User: An arginine on a helix near the end of the chain stands out in the largely apolar site of my target, a DsrE/DsrF/TusD sulfur relay family protein from Teredinibacter turnerae.

Target sequence: MRFLVSINAAPESATAQTSLEFTERLLQANHTITLLFFYADGVRNADSGSAISARWAALISQYSLTALCCSNSAAEHALTSAGSLTAGFEIGGIAQLTTTAAVDAERCVTFGTRTGHAAL

Starting nanobody: QVQLQESGGGLVQAGGSLRLSCTTSGLGDSPIIDSWFRQAPGEEREFVGAIIVITGETDYADSVKGRFTISRDNAKNTFYLQMNSLKTEDTAVYYCAALDSIFGGIDEMEVYWGQGTQVTVSS

Predicted structure:
């Protein structure tokens, strides 16, 4: 099954940890990840200083995943400088997110809150 | 039940302007992405532009950048496509689409489509 996985949960949250584990289990079950998309506080999962970023990078490399950080969110978190993003993450626009959700993915899953804040 | 309804389509001369509206109902209180697509006869539906609701970030197809602007009125549950400097190649049926999630934590997202509104740009 083709999945779009989007993450707006900060890296220190239990939800961000769950998002990584969910993604790994989908891949182990031979599902396809059409796009990993990080936005709002979720872009901090790609910060080279965050512990979770190395785990994401390993997964992205092992399965040749496309992982994009929202450009505005990355700029707001000072992640647009060279070397700020962990290897394997790229800056992307929402065009690919929206097109993937509308025409490519069979299931779309979001980890985090609708507003990018802590879960209610 | 979720409903999206486009309005504001019509006939306009090249170089003119038109504003499309998409009124939404039945969505949750935190939509994720509001977007516009278009489809000309015999062509695939193509992306026009989108806005991420929580960040206000926008993105557009290269063919419309600088001419089209998406905006949102949260109080009215309505989002817009302002189309300026229209060209004959902008002639299409325009669809609004909303990407929305229902639950906190692990959310599933759904894409909801409007019925479409015709935009015709004459030379």
């Amino acid at each position: 099954m083709r999945f779009l996985v989007s993450i707006n949960a900060a890296p220190e949250s239990a939800t961000a940890q769950t998002s990584l584990e969910f993604t790994e289990r989908l891949l182990q079950a031979n599902h396809t990840i059409t796009l990993l998309f990080f936005y709002a506080d979720g872009v901090r999962n790609a910060d080279s200083g965050s512990a979770i970023s190395a785990r994401w990078a390993a997964l992205i490399s092992q399965y040749s995943l496309t992982a994009l950080c929202c450009s505005n969110s990355a700029a707001e978190h000072a992640l647009t400088s060279a070397g700020s993003l962990t290897a394997g993450f790229e800056i992307g626009g929402i065009a690919q997110l929206t097109t993937t959700a509308a025409v490519d993915a069979e299931r779309c899953v979001t980890f985090g809150t609708r507003t990018g804040h802590a879960a209610l | 039940q979720v409903q999206l309804q486009e309005s504001g389509g019509g006939l306009v001369q090249a170089g003119g302007s038109l504003r499309l509206s998409c009124t939404t109902s039945g969505l949750g209180d935190s939509p994720i992405i509001d977007s516009w697509f278009r489809q000309a006869p015999g062509e695939e539906r193509e992306f026009v532009g989108a806005i991420i609701v929580i960040t206000g970030e926008t993105d557009y197809a290269d063919s419309v950048k600088g001419r089209f602007t998406i905006s949102r009125d949260n109080a009215k549950n309505t989002f817009y496509l302002q189309m300026n400097s229209l060209k004959t190649e902008d002639t299409a049926v325009y669809y609004c689409a909303a990407l929305d999630s229902i639950f906190g934590g692990i959310d599933e997202m759904e894409v909801y489509w409007g019925q479409g509104t015709q935009v015709t740009v004459s030379s």

How should I read the variants?

Expert: That arginine is the target's Arg114. Numbering runs sequentially along each chain, with no antibody scheme. The structures are models, and all binding effects are computed from them rather than measured. Each variant is built on the best design so far, the incumbent, and compared with it. Substitutions are always in the binder.

User: Summarise the binding consequence of Ile33 to Val in CDR1 with Ile54 to Ala in CDR2.

Expert: The starting design has no reliable pose, so neither isoleucine has assignable contacts. Predicted binding is essentially unaltered. The smaller side chains leave the placement uncertain, and the start remains the incumbent.

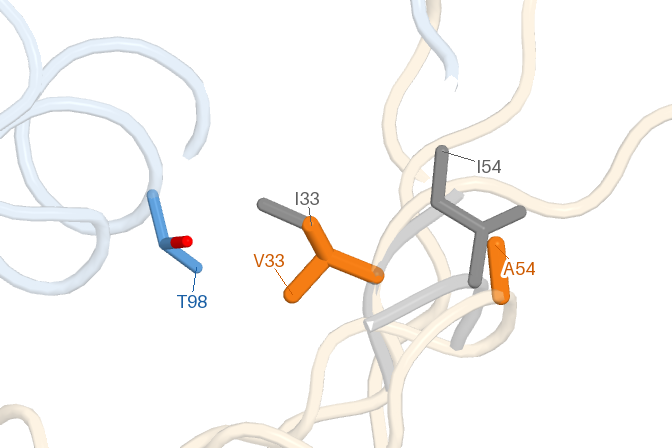
Ile33 to Val and Ile54 to Ala near target Thr98, with the old binder overlaid on the new pose, old side chains gray, new ones orange and target residues blue. Here and below, any dashes link polar atoms that lie close in one sampled model; some don't hold up in repeat predictions, and the text doesn't count them.

User: Does Ile106 to Met with Glu108 to Gln, both in CDR3, make the binder stick better?

Expert: No, predicted binding stays roughly where it was. There is still no trustworthy pose to interpret, and neither substitution is kept.

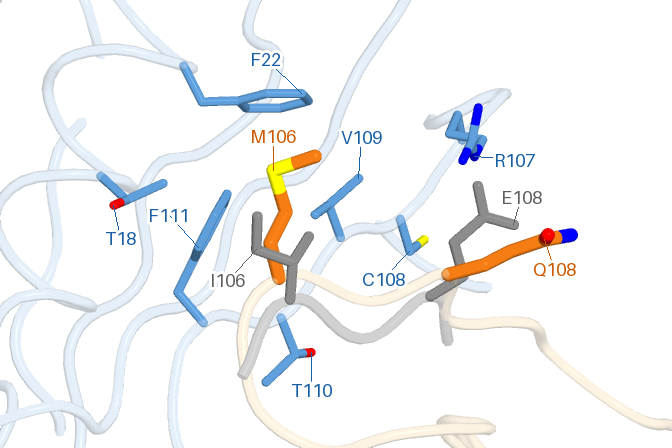
Ile106 to Met and Glu108 to Gln, with target Thr18, Phe22 and Arg107 through Phe111.

User: What's the verdict on Phe103 to Asp with Glu108 to Arg, in CDR3?

Expert: Neutral, with expected binding about the same. Rearranging the loop's charges leaves the pose unresolved, and the incumbent stays.

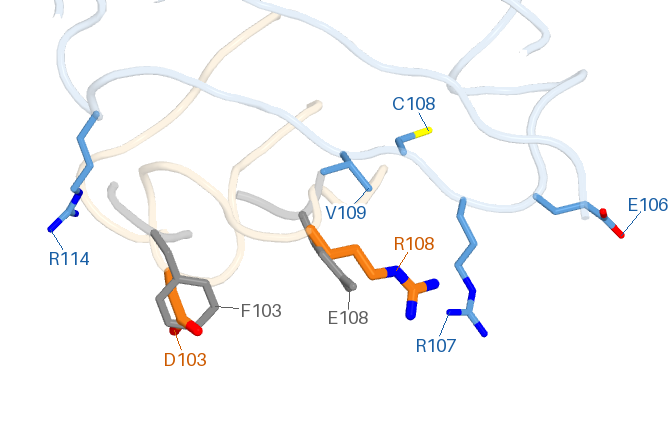
Phe103 to Asp and Glu108 to Arg, with target Glu106 through Val109 and Arg114.

User: How does Asp59 to Asn in CDR2, with Ile102 to Met in CDR3, affect recognition?

Expert: Predicted recognition suffers, so both are dropped. Without a dependable pose before or after, contacts cannot explain why.

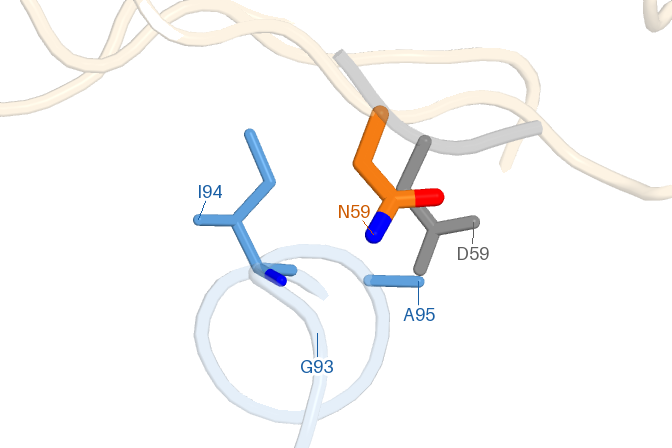
Asp59 to Asn beside target Gly93, Ile94 and Ala95.

User: With Ile52 to Met in CDR2 and Ile106 to Val in CDR3, would the binder hold on more firmly?

Expert: Yes, far more firmly in the prediction, and this becomes the incumbent. A definite pose appears, with Met52 against target Phe37, Tyr39 and Ile94, and Val106 against target Phe111. Flexible methionine may fit that hydrophobic patch better than branched isoleucine, though either substitution could be responsible.

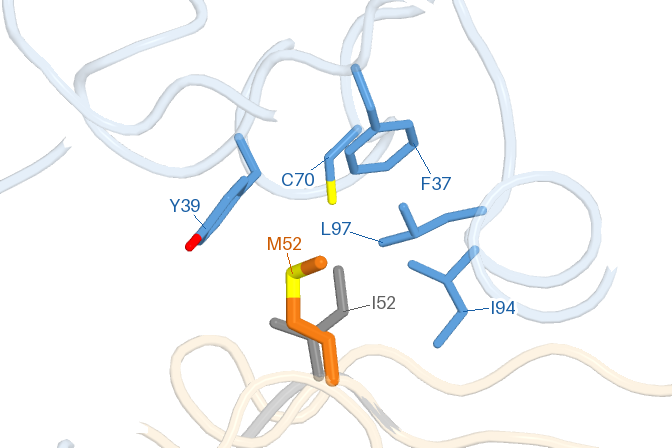
Ile52 to Met among target Phe37, Tyr39, Cys70, Ile94 and Leu97.

User: Summarise the consequence of Asp59 to Val. The aspartate now rests on target Ile94 and Ala95 and hydrogen-bonds to their backbone.

Expert: Predicted binding is greatly reduced, so Asp59 stays. The pose becomes uncertain again. Valine's side chain cannot hydrogen-bond, and its branching may also crowd the target's backbone.

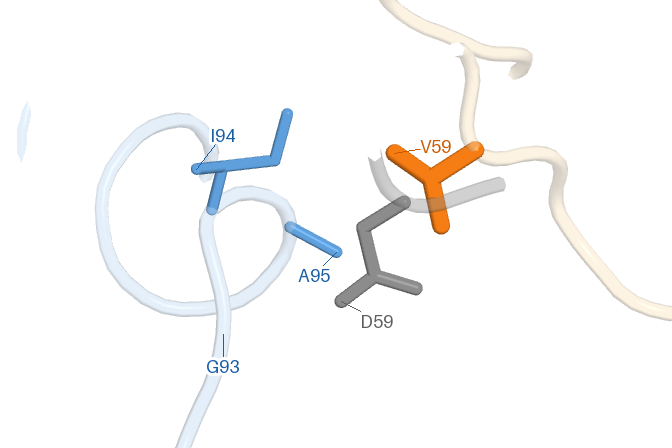
Asp59 to Val beside target Gly93, Ile94 and Ala95.

User: Does Ile33 to Trp with Met52 to Val improve binding? Ile33 touches target Ile94, Leu97 and Thr98, while Met52 meets target Phe37, Tyr39 and Ile94.

Expert: No, computed binding is far worse, and the pair is discarded. No reliable pose survives. Tryptophan may be too bulky, valine too short, or both.

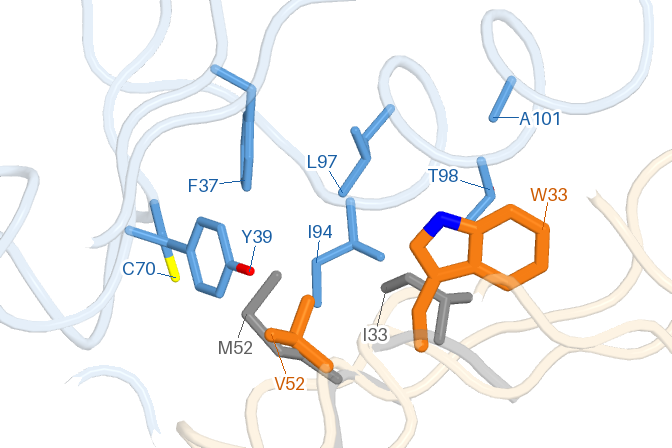
Ile33 to Trp and Met52 to Val, with target Phe37, Tyr39, Ile94, Leu97 and Thr98.

User: What's the verdict on Pro31 to Ala with Ile33 to Tyr? Pro31 has no lasting contact, and Ile33 lies on target Ile94, Leu97 and Thr98.

Expert: Unfavourable, with weaker predicted binding, so the incumbent stands. Tyr33 touches target Leu97, Thr98 and Ala101 but not Ile94, and binder Phe47, Ala50 and Asp59 lose contacts along that helix. The ring may disturb the fit, although its effect is not isolated.

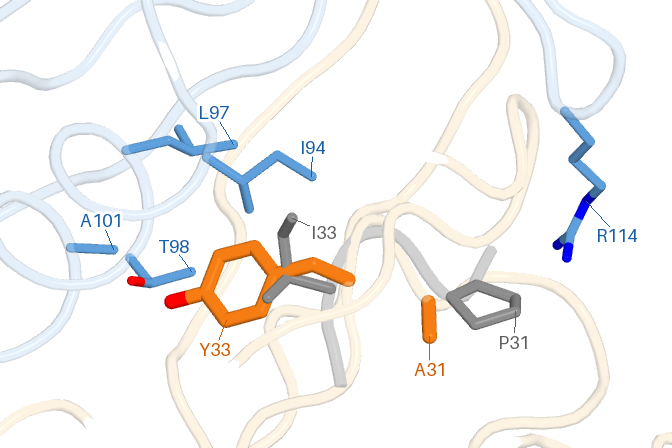
Pro31 to Ala and Ile33 to Tyr, with target Ile94, Leu97, Thr98, Ala101 and Arg114.

User: How does Met52 to Phe affect recognition, given methionine's contacts with target Phe37, Tyr39 and Ile94?

Expert: Modelled recognition suffers, and Met52 stays. Phenylalanine keeps target Tyr39 and Ile94 but misses target Phe37. Binder Glu57 loses its hydrogen bond to target Asn72, and a new salt bridge from binder Asp100 to target Arg114 does not compensate. A rigid ring probably adapts less well to this patch.

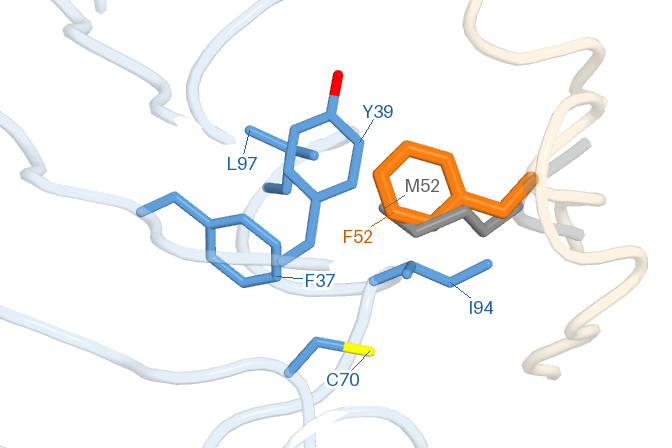
Met52 to Phe among target Phe37, Tyr39, Cys70, Ile94 and Leu97.

User: Would Ser101 to Leu in CDR3 give a firmer hold? The serine has no consistent partner.

Expert: Yes, the predicted hold is firmer, making this the incumbent. Leu101 lies against target His117, and the pose shifts. Binder Phe37 reaches target Val103 and binder Met52 reaches target Leu120, while some packing on target Leu97, Thr98 and Thr99 goes. Added apolar contact plausibly helps, as may the repositioning.

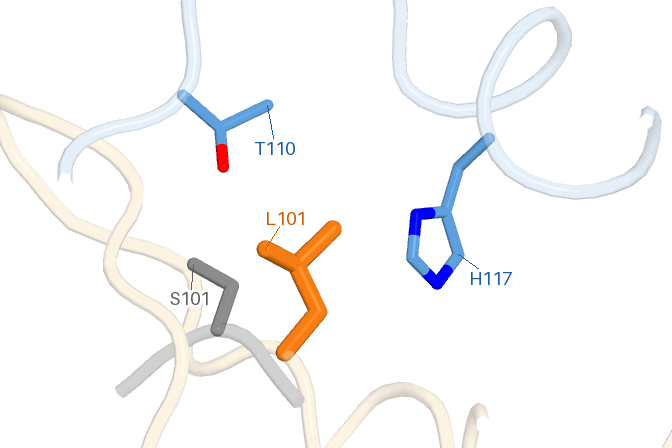
Ser101 to Leu beside target Thr110 and His117.

User: Summarise Glu57 to Asn with Asp59 to Met. Glu57 hydrogen-bonds to target Asn72, while Asp59 touches target Ile94 and Ala95, bonding to the latter's backbone.

Expert: Expected binding is about unaltered, and neither is kept. Asn57 only grazes target Asn72 and Leu120, while Met59 preserves the packing on Ile94 and Ala95. Aspartate therefore seems dispensable here, suggesting that valine's earlier problem is partly shape.

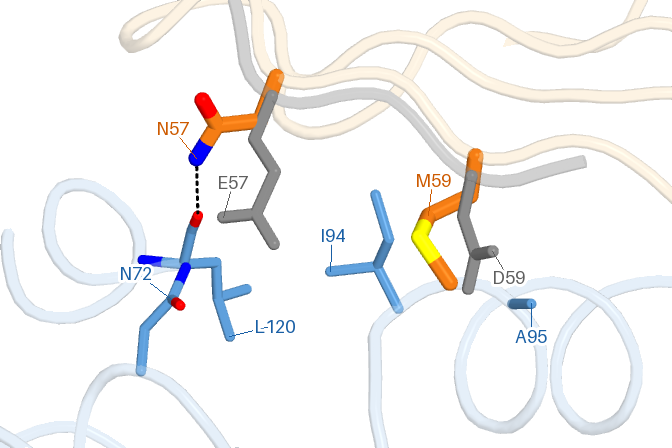
Glu57 to Asn and Asp59 to Met, with target Asn72, Ile94, Ala95 and Leu120.

User: Does Ser35 to Asn in CDR1 make it stick better? The serine just brushes target Thr98.

Expert: No, predicted binding is far worse, so Ser35 stays. Asn35 presses on Thr98 and hydrogen-bonds to it, but the pose moves. Despite gains elsewhere, binder Phe37 leaves target Ala102 and Val103, and binder Ile33 leaves target Ile94. There is probably too little room for the larger side chain.

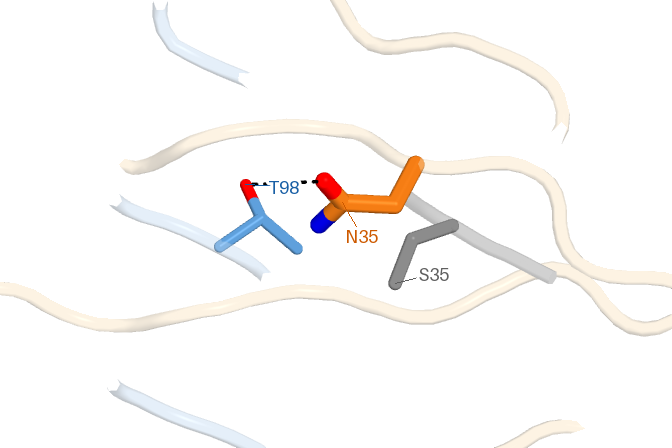
Ser35 to Asn beside target Thr98.

User: What's the verdict on Phe103 to Tyr with Met109 to Leu? Phe103 leans on target Arg114, and Met109 touches target Cys108 and shares a backbone hydrogen bond with it.

Expert: Neutral in the prediction, so the incumbent stays. Tyr103 still meets Arg114, and Leu109 keeps the backbone bond without the packing. These conservative substitutions seem to preserve what matters.

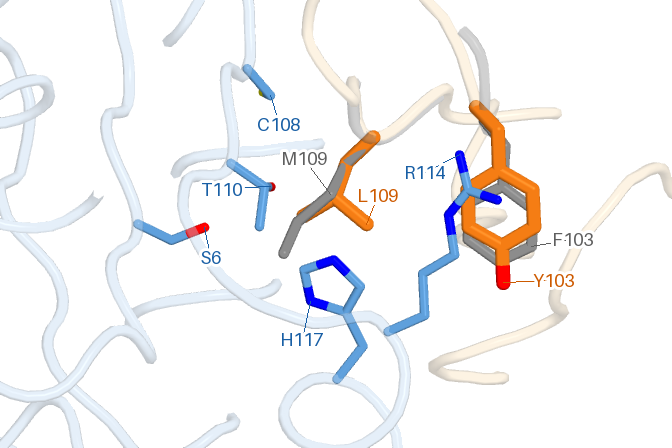
Phe103 to Tyr and Met109 to Leu, with target Ser6, Cys108, Thr110, Arg114 and His117.

User: How does Asp107 to Val affect recognition? This CDR3 aspartate forms a salt bridge with target Arg114 and a backbone hydrogen bond with target Thr110.

Expert: Computed recognition suffers, so Asp107 is retained. Valine keeps the backbone bond and packs against Thr110, but cannot pair with the arginine's charge, which is the likely cost.

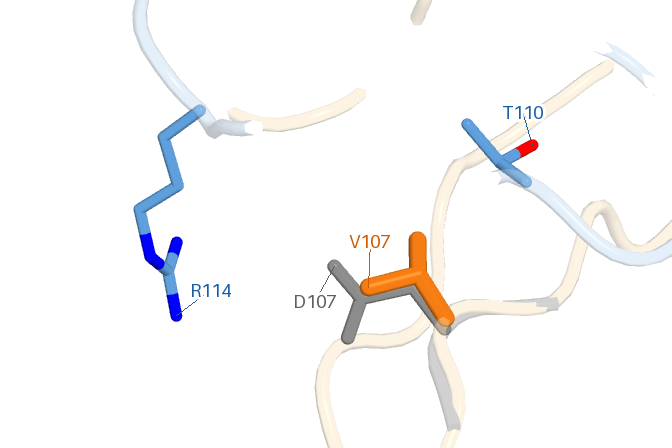
Asp107 to Val beside target Thr110 and Arg114.

User: Would Gly104 to Ala with Met109 to Ile hold more firmly? Gly104 skims target Arg114, and Met109 has its packing and backbone bond with target Cys108.

Expert: No, about as firmly as before in the model, and neither carries forward. Ala104 finds no stable partner, while Ile109 keeps both interactions. Position 109 apparently accepts several sizeable apolar residues.

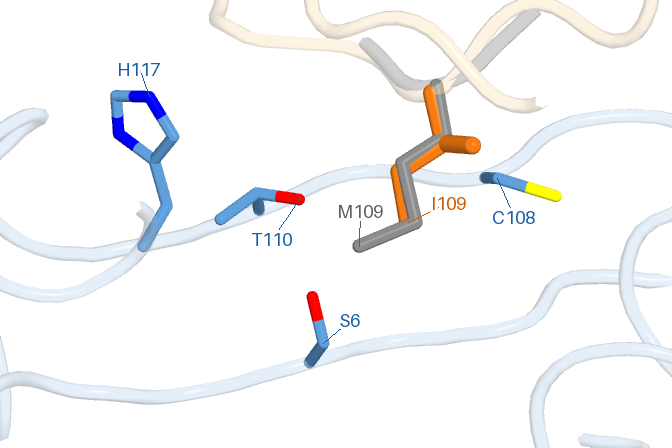
Met109 to Ile, with target Ser6, Cys108, Thr110 and His117.

User: Summarise Thr55 to Leu in CDR2 with Gly105 to Pro in CDR3. Thr55 scarcely reaches target Ala118 and Leu120, and Gly105 has no persistent contact.

Expert: Predicted binding is enhanced, and this becomes the incumbent. Leu55 settles against target Ala119 and Leu120, while Pro105 gains no regular partner. Leucine may cover the apolar chain end better and proline may stiffen the loop, but their contributions cannot be separated.

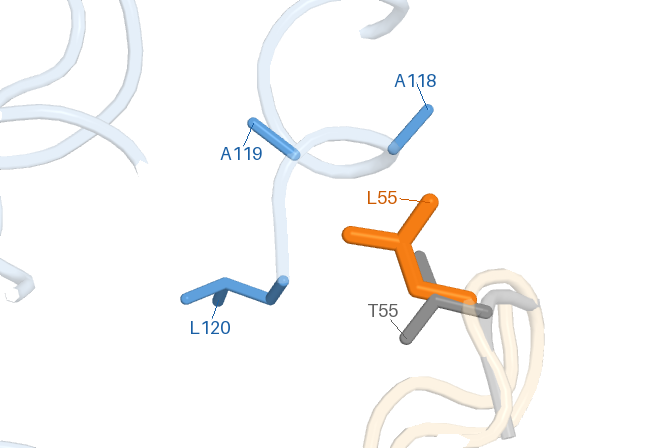
Thr55 to Leu beside target Ala118, Ala119 and Leu120.

User: Does Pro31 to Asn improve binding? The proline still lacks a lasting contact.

Expert: No, expected binding stays roughly level, and Pro31 remains. Asparagine finds no steady partner either, which may explain the indifference, although some packing elsewhere is lost.

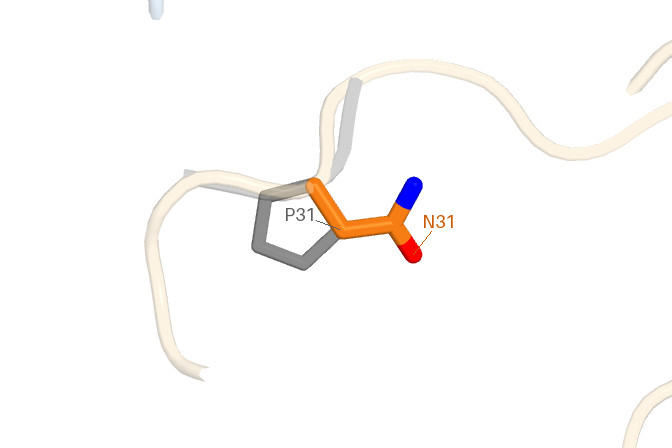
Pro31 to Asn, with no target residue close enough to draw.

User: What's the verdict on Phe103 to Leu with Met109 to Ala? Phe103 rests on target Arg114, and Met109's backbone bonds to target Cys108.

Expert: Unfavourable, with weaker predicted binding, so both are dropped. The pose shifts, Leu103 moves onto target Thr110 and Thr113, and Ala109 touches Cys108 without the backbone bond. Looser pairing with that strand may be the cause, and either substitution could trigger it.

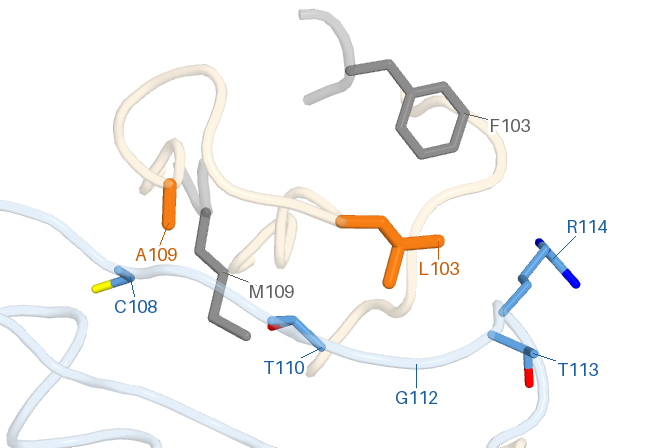
Phe103 to Leu and Met109 to Ala near target Cys108, Thr110, Thr113 and Arg114, with the old binder overlaid on the new pose.

User: Which design comes out best overall?

Expert: The one carrying Ile52 to Met, Thr55 to Leu, Ser101 to Leu, Gly105 to Pro and Ile106 to Val. It is predicted to bind far better than the start, with a confidently modelled interface.

Its sequence: QVQLQESGGGLVQAGGSLRLSCTTSGLGDSPIIDSWFRQAPGEEREFVGAIMVILGETDYADSVKGRFTISRDNAKNTFYLQMNSLKTEDTAVYYCAALDLIFGPVDEMEVYWGQGTQVTVSS

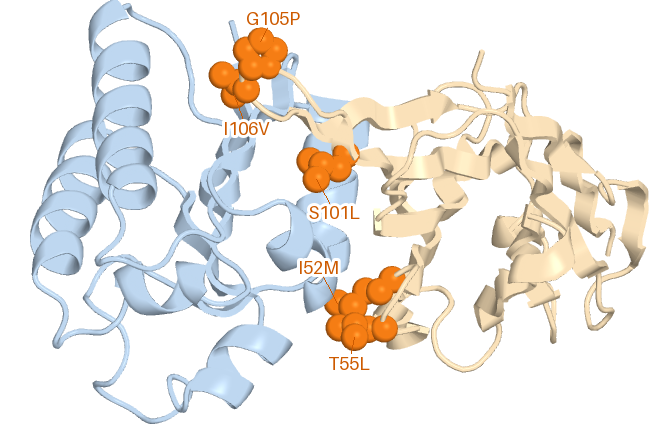
The whole final complex, with the target pale blue, the binder pale orange and side chains that differ from the start as orange spheres.

User: What does this target want from a binder?

Expert: The predictions favour apolar coverage of its helices and chain end. Binder Ile33 and a flexible Met52 meet target Ile94, while the binder's framework aromatics Phe37, Phe47 and Trp113 cover the helix from target Ala95 to Val103. Leucines at binder positions 101 and 55 reach target His117 and Leu120 respectively.

They also favour CDR3 pairing with the target's strand, through backbone bonds from binder positions 107 and 109 to target Thr110 and Cys108. Position 107 prefers an acid facing target Arg114, and binder Glu108 similarly pairs with target Arg107. An aromatic residue at binder 103 and a sizeable apolar one at 109 suit this arrangement.

In the binder, the predictions argue against valine at 59 or 107, phenylalanine at 52, and enlarging Ser35 to asparagine, even for a new hydrogen bond. Large rings at 33 also look unfavourable, though that evidence comes only from paired substitutions.